Refining a minibinder against a carboxymuconolactone decarboxylase family protein

The target is a carboxymuconolactone decarboxylase family protein from the Rhizobium/Agrobacterium group, and the sequence used may cover just one domain. The site combines helical surfaces with neighboring loops.

Target sequence: MRLNPPRPDEYSEEQQTVHDEILQGPRGRVRGPLALWLHRPQLARHAQALGEYCRYGSSLPPMLSEIAVLALASIWRAELPWYSHQKDAIDHGVDVSVIEALRRHEEPDFKDEAALAVYRVVTELVKDRVLSEQTYHSAVGLIGKDGMVDLIGIIGYYTMIAMTVTAFELPLPEGVAKQFA

Starting binder, 94 residues: SLEIFPRLYALSQKILAAWREMRRKKLGKESLIEALKKVRKGALPRFDELMKLIIEAVEEVDEKDKYWEEEAFSRIEDTYDLYLHAVYDAFLAS

Folding the sequences together gives this model.
């Protein structure tokens, strides 16, 4: 790891305040990218608020959100978010065949048209940095304009997560095998 | 079989409820351990070892630490996560 998170016994007053705000929220703990961002408490506060919205307050059903996050994490080869969100995807009913296709960088055989549309938005935006008319209109037709805006929020937030993990080399938990070469 | 994953999720919700109750009422570490033992007693036999490991991980938490509740939650989640991934990997290998 290139940069360690601030140690709780050495927090500044502002770090302490932001750490405690996160603890009292739905996450119940501060670790990984959240803990690292505490080097800049204002950044941590705003990024954590966006992440909390994306995770707990989004208009997207959790199954669709987790497909988006896994697709993004796989493209980035970001081990920590892949590990964390594979569990969430399983918990919210994402098929094993879908998870395995995403891990292999293959388009899954989706039963749900909305899931396919979400996957394609993520893939085009993250890989190609464009979004075709067909993919845009298909997604809006299936998840609505509100869902599309929330999907962009998720992609943006988890791209920041992937960049943080990659730039600072945040490790997997001890005993967890890497999934990406 | 795929049926194990919904049952694991159901167990996780009982574990989370125990932790949330302990935190909300400020019941302390011993109360959390007793609640987890109750969850263990009601759990399917296939999850007994998981519950044992969770309880042991919580027992090792220093309640004198200002953030002992966060540490307890972290140990619970880490233990559950490793178990779920091991089950997932075993399913893929079969």
């Amino acid at each position: 790891m290139r940069l360690n998170p601030p140690r709780p016994d050495e927090y500044s007053e502002e770090q302490q305040t932001v750490h405690d705000e996160i603890l009292q929220g739905p996450r119940g703990r501060v670790r990984g990218p959240l803990a690292l961002w505490l080097h800049r408490p204002q950044l941590a506060r705003h990024a954590q608020a966006l992440g909390e919205y994306c995770r707990y307050g989004s208009s997207l059903p959790p199954m669709l959100s987790e497909i988006a996050v896994l697709a993004l994490a796989s493209i980035w080869r970001a081990e920590l978010p892949w590990y964390s969100h594979q569990k969430d995807a399983i918990d919210h009913g994402v098929d094993v065949s879908v998870i395995e296709a995403l891990r292999r960088h293959e388009e899954p055989d989706f039963k749900d048209e909305a899931a396919l549309a979400v996957y394609r938005v993520v893939t085009e935006l993250v890989k190609d940095r464009v979004l075709s008319e067909q993919t845009y209109h298909s997604a809006v037709g299936l998840i609505g304009k509100d869902g599309m805006v929330d999907l962009i929020g998720i992609i943006g937030y988890y791209t920041m997560i992937a960049m943080t993990v990659t730039a600072f080399e945040l490790p997997l938990p001890e005993g967890v095998a890497k999934q990406f070469a | 079989s795929l049926e194990i994953f919904p049952r694991l999720y159901a167990l996780s919700q009982k574990i989370l409820a125990a932790w949330r109750e302990m935190r909300r009422k400020k019941l302390g570490k011993e109360s959390l351990i007793e609640a987890l033992k109750k969850v263990r007693k009601g759990a399917l036999p296939r999850f007994d070892e998981l519950m044992k490991l969770i309880i042991e991980a919580v027992e090792e938490v220093d309640e004198k630490d200002k953030y002992w509740e966060e540490e307890a939650f972290s140990r619970i989640e880490d233990t559950y996560d490793l178990y779920l991934h091991a089950v997932y990997d075993a399913f893929l290998a079969s």

The site's helical parts lie within target residues 16–23 and 83–100, and its main loop spans 25–30. Every structure and outcome here is computed, and none is measured. Each variant is built on and compared with the working design, the best one so far. Replacements always refer to the binder, and target residues are labeled as such.

1. I33V shortens a residue in the binder's second helix that has no lasting contact with the target. The replacement is predicted to be harmless, with essentially no change. Valine also stays clear of the target, and the working design keeps I33.

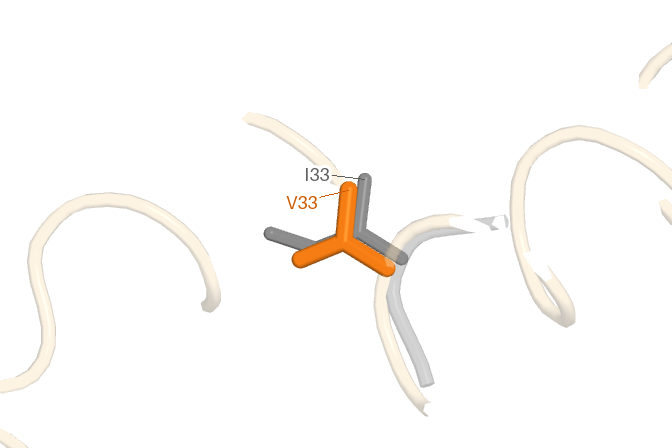
Close-up of I33V, with the old side chain gray and the new one orange; target residues, blue in these views, are too distant to appear here. The close-ups each come from a single predicted structure, whose polar contacts are dashed; some don't hold up in repeat predictions, and the text doesn't count them.

2. Y9Q/Y67A replaces two tyrosines. Y9, in the first helix, rests against target D91, while Y67, in a loop, touches target P8, H19 and L23 and hydrogen-bonds to target Q16 and D20. Predicted affinity decreases sharply. Q9 still meets target D91 and adds a hydrogen bond to its backbone, but A67 loses hold of the target. Removing the ring and hydroxyl at 67 is the likelier cause, though neither replacement is tested alone.

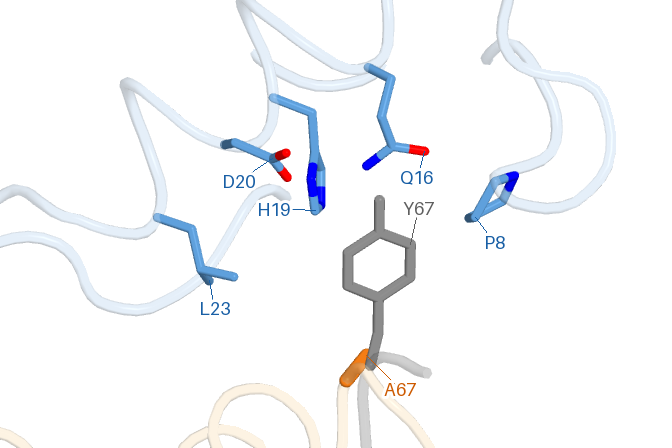
Y67A with target P8, Q16, H19, D20 and L23.

3. Y80E puts an acid in the fourth helix, the binder's main contact helix, where tyrosine lies against target K87. The variant scores below the working design. Glutamate only grazes that lysine, and binder D81 and Y88 also lose some packing. An opposite charge apparently cannot substitute for a broad ring against lysine's hydrocarbon stem.

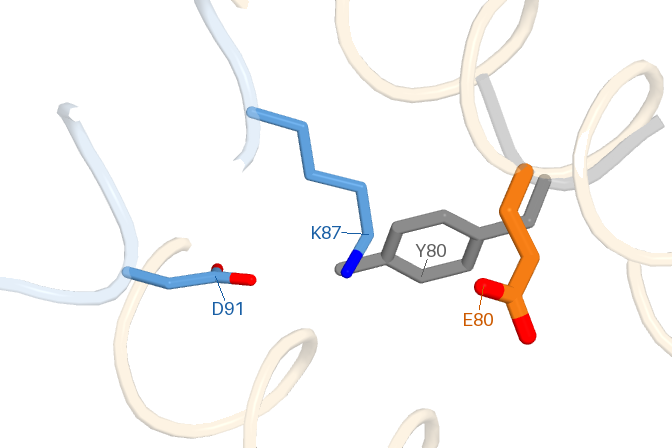
Y80E with target K87 and D91.

4. Y88S removes a fourth-helix ring that contacts target Q86, I90, V96, I99 and E100 and hydrogen-bonds to E100. This variant is predicted to bind far more weakly. Serine just brushes target V96. It is probably too small to cover this largely hydrophobic patch or bring its hydroxyl to target E100.

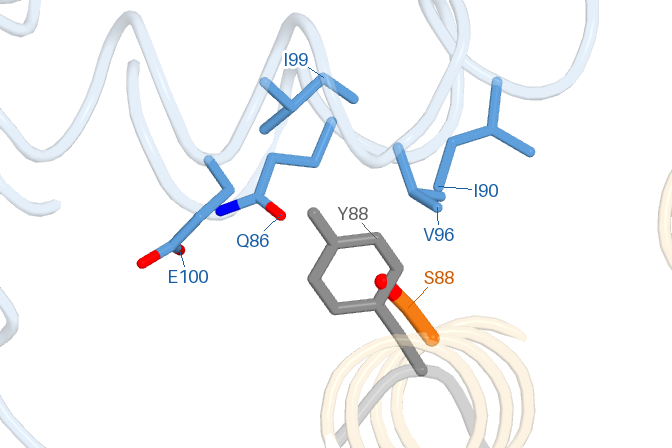
Y88S with target Q86, I90, V96, I99 and E100.

5. Y88R/L92F changes the same tyrosine and the leucine one turn along, which leans on target E100. Predicted affinity decreases greatly. No reliable bound arrangement emerges, so new contacts cannot be read. Arginine's charge may suit the hydrophobic patch poorly, but phenylalanine could share the blame.

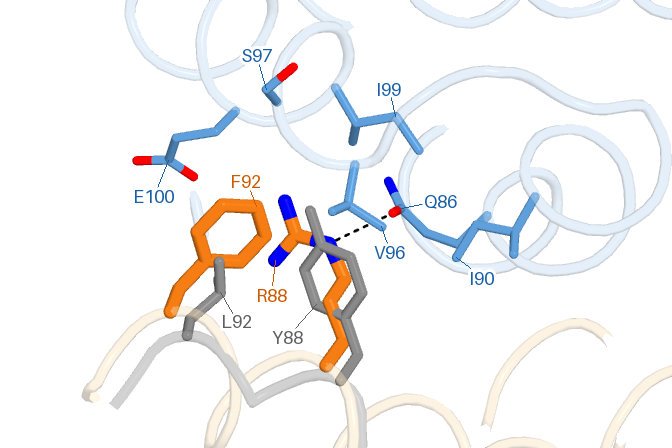
Y88R/L92F with target Q86, I90, V96, S97, I99 and E100.

6. L92K swaps the leucine beside target E100 for a positively charged residue. The replacement is predicted to be harmful. Lysine keeps the contact and forms a salt bridge with E100, but also approaches target R103. Repulsion there, or the loss of leucine's compact hydrophobic shape, may outweigh the new pairing.

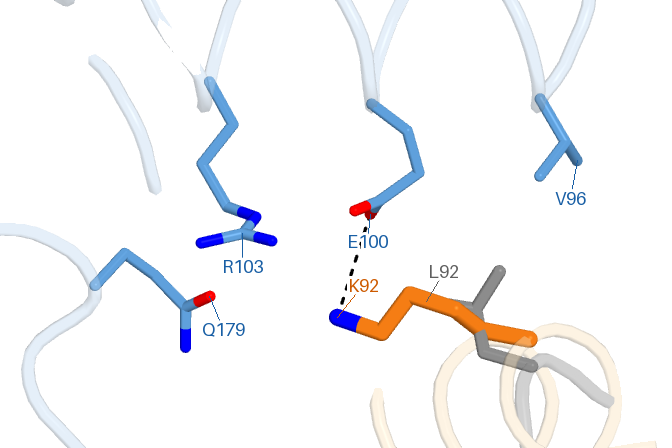
L92K with target V96, E100, R103 and Q179.

7. E77V/Y88F removes a fourth-helix glutamate's salt bridge with target R29, along with the hydroxyl that links Y88 to target E100. The pair scores far below the working design. V77 still touches target R29, while F88 retains only target V96 and I99. Either lost polar interaction could matter, as could the reduced packing.

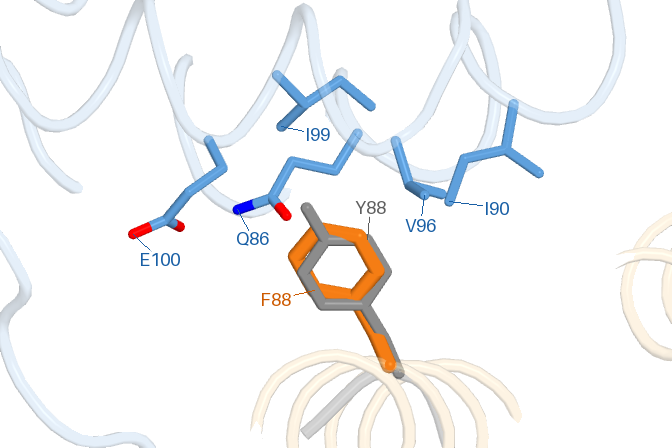
Y88F with target Q86, I90, V96, I99 and E100.

8. D81H/F91Y alters two fourth-helix residues: D81 sits against target Y83 and K87, and F91 against target V96. Predicted affinity increases, and this becomes the working design. H81 keeps both neighbors and hydrogen-bonds to the backbone of target Y83, while Y91 stays on V96. Binder Y80 gains a hydrogen bond to target D91, although binder H85 loses its own to target Y83 and E77 loses its salt bridge with target R29. Histidine's combination of ring and hydrogen bonding plausibly helps, but credit cannot be divided between the replacements.

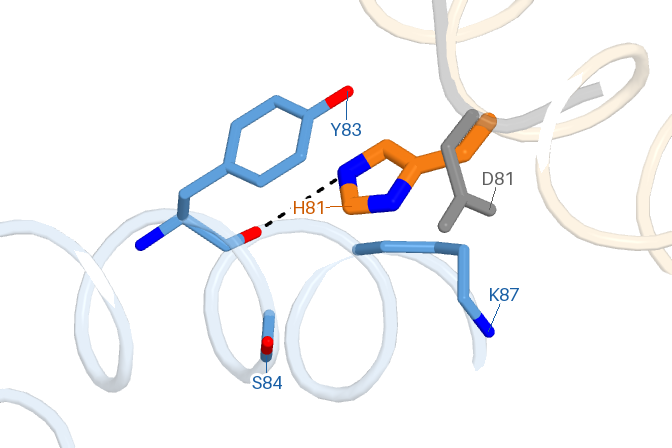
D81H with target Y83, S84 and K87.

9. F73V/Y88F shrinks a fourth-helix ring lying over target G28 and R29 and again removes the Y88 hydroxyl bonded to target E100. The variant is predicted to bind much more weakly. V73 hardly reaches the loop, and F88 stays on the hydrophobic patch without the hydrogen bond. Both variants containing Y88F fare badly, which suggests the hydroxyl matters, but each carries another plausible cause.

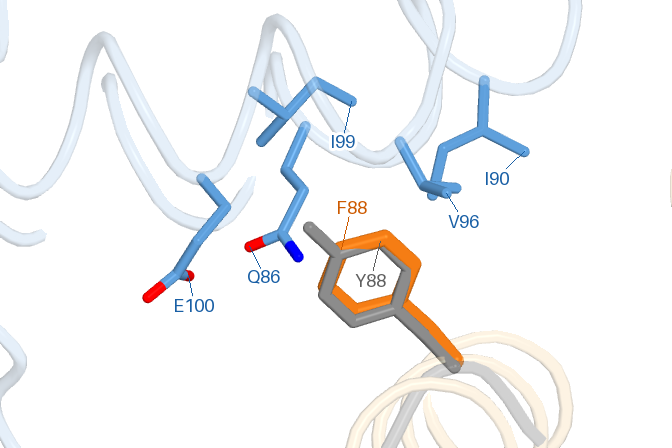
Y88F with target Q86, I90, V96, I99 and E100.

10. F5Y/H81F adds a hydroxyl to a first-helix ring touching target I90 and replaces the histidine that contacts target Y83 and K87. Together they are predicted to be very harmful. The complex cannot be modeled with confidence. Phenylalanine cannot make histidine's hydrogen bond to the target backbone, and a hydroxyl may be unwelcome beside isoleucine, but both explanations are tentative.

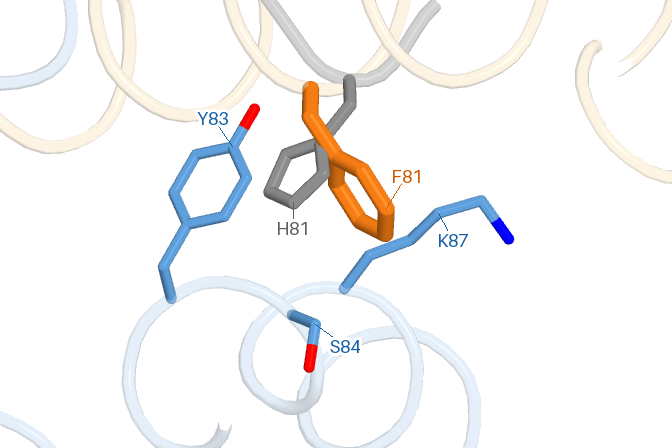
H81F with target Y83, S84 and K87.

11. E77S/Y80F changes two neighbors of target K87. In the working design, E77 forms a salt bridge with it and touches target R29, while Y80 rests on it and hydrogen-bonds to target D91. Predicted affinity decreases steeply. The binder's placement is too uncertain to give contacts, though losing both polar groups could be responsible.

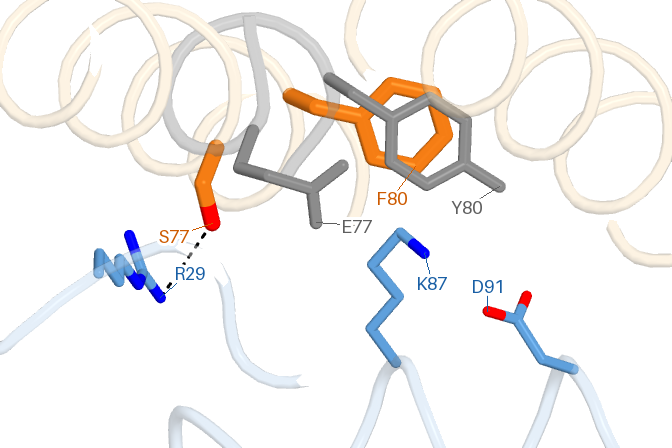
E77S/Y80F with target R29, K87 and D91.

12. L84H places a polar ring in the fourth helix, where leucine contacts target K87 and I90. It is predicted to bind more tightly and becomes the working design. Histidine preserves both contacts and hydrogen-bonds to target D91, as binder Y80 gives up its bond to that residue. Binder H81 and H85 also gain contacts with target S84 and V176, respectively. Histidine likely suits this spot because it can pack and satisfy a nearby acid at once.

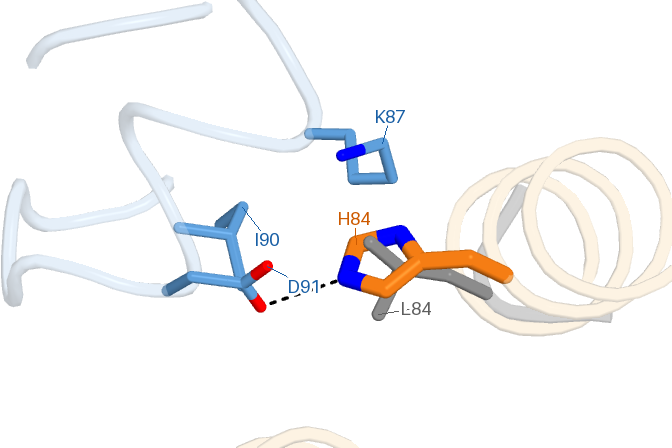
L84H with target K87, I90 and D91.

13. H84R replaces that histidine, which touches target K87 and I90 and bonds to target D91, with a longer, charged side chain. The variant scores far below the working design. No dependable binding geometry is found. Although arginine could in principle pair with target D91, it may be too long here or be repelled by target K87.

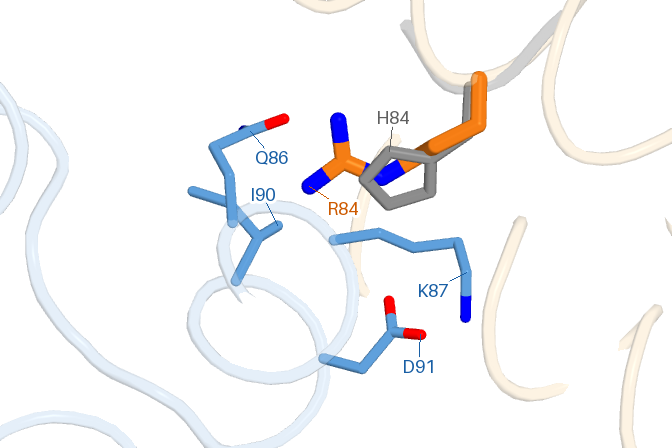
H84R laid onto the earlier design's pose, with target Q86, K87, I90 and D91.

14. L92F, now on its own, enlarges the leucine next to target E100. Predicted affinity decreases. Phenylalanine touches both target V96 and E100, but binder Y91 loses target V96 and binder W19 loses target G28. The ring may displace useful contacts as it makes its own. With lysine also scoring below it, leucine seems the best fit of those tried.

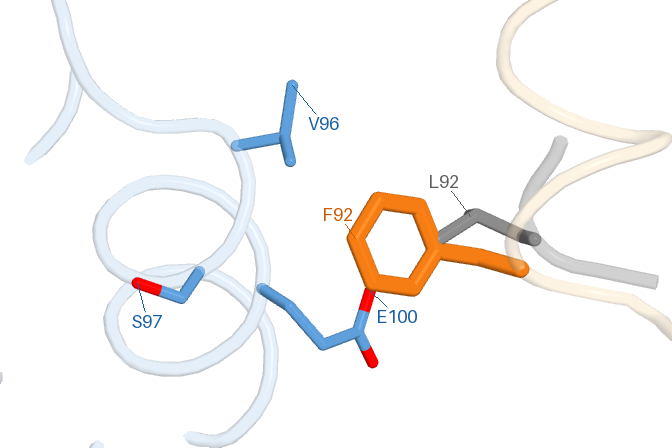
L92F with target V96, S97 and E100.

15. E77W/H81W introduces two bulky rings, replacing the glutamate against target R29 and the histidine against target Y83, S84 and K87. The combination is predicted to be strongly harmful. It yields no trustworthy model of the complex. Crowding along the contact helix is a reasonable guess, but it cannot be pinned on either position.

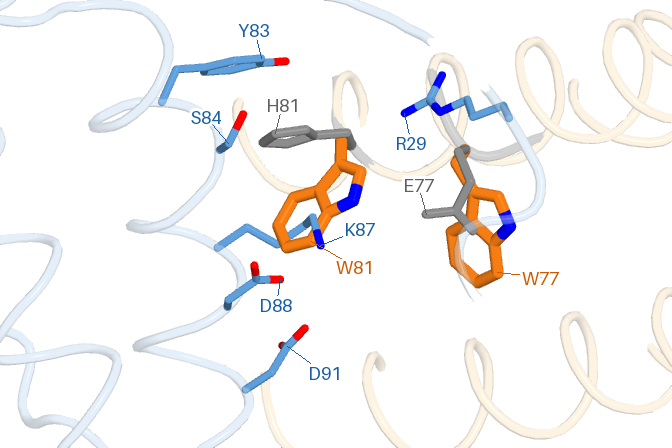
E77W/H81W laid onto the earlier design's pose, with target R29, Y83, S84, K87, D88 and D91.

16. E60A removes a charge from the third helix, at a position with no persistent target contact. The variant scores about level with the working design. Alanine is likewise away from the interface, which probably explains the indifference, and E60 is retained.

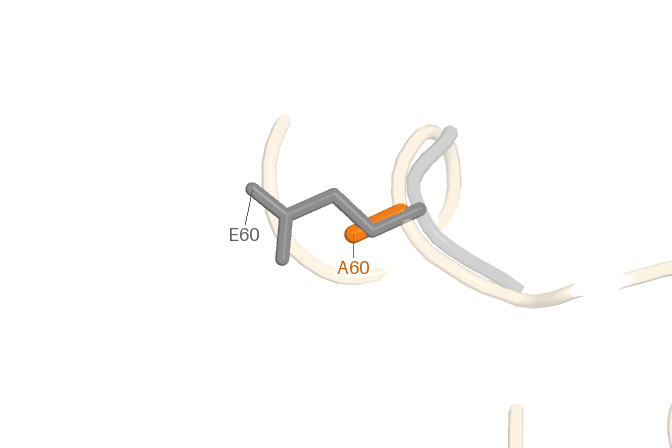
E60A, with no target residue near enough to be drawn.

The best design overall is variant 12, carrying D81H/L84H/F91Y. It scores far above the starting binder, and its interface is predicted with confidence.

Final binder: SLEIFPRLYALSQKILAAWREMRRKKLGKESLIEALKKVRKGALPRFDELMKLIIEAVEEVDEKDKYWEEEAFSRIEDTYHLYHHAVYDAYLAS

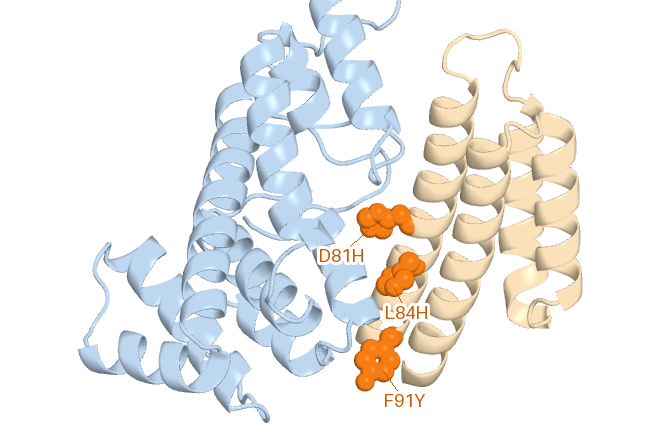
The final complex, with the target pale blue, the binder pale orange and side chains that differ from the start as orange spheres.

For this target, the predictions favor a contact helix bearing rings that both pack and offer hydrogen bonds. The clearest evidence, from single replacements, supports binder Y88 over target I90 and V96 with its hydroxyl toward target E100, H84 between target K87, I90 and D91, Y80 against target K87, and a compact leucine at 92. H81 beside target Y83 and Y91 on target V96 are favored as a pair. Binder Y67 near target H19 and D20, and F73 and E77 along the target loop at G28 and R29, also look worth keeping, though they were changed only in combinations.

The predictions argue against shrinking the interface rings, stripping their polar groups or adding bulk at 77, 81 and 92. They also discourage choosing a charge just because an opposite one is nearby, as Y80E, H84R and L92K all score below the designs they came from.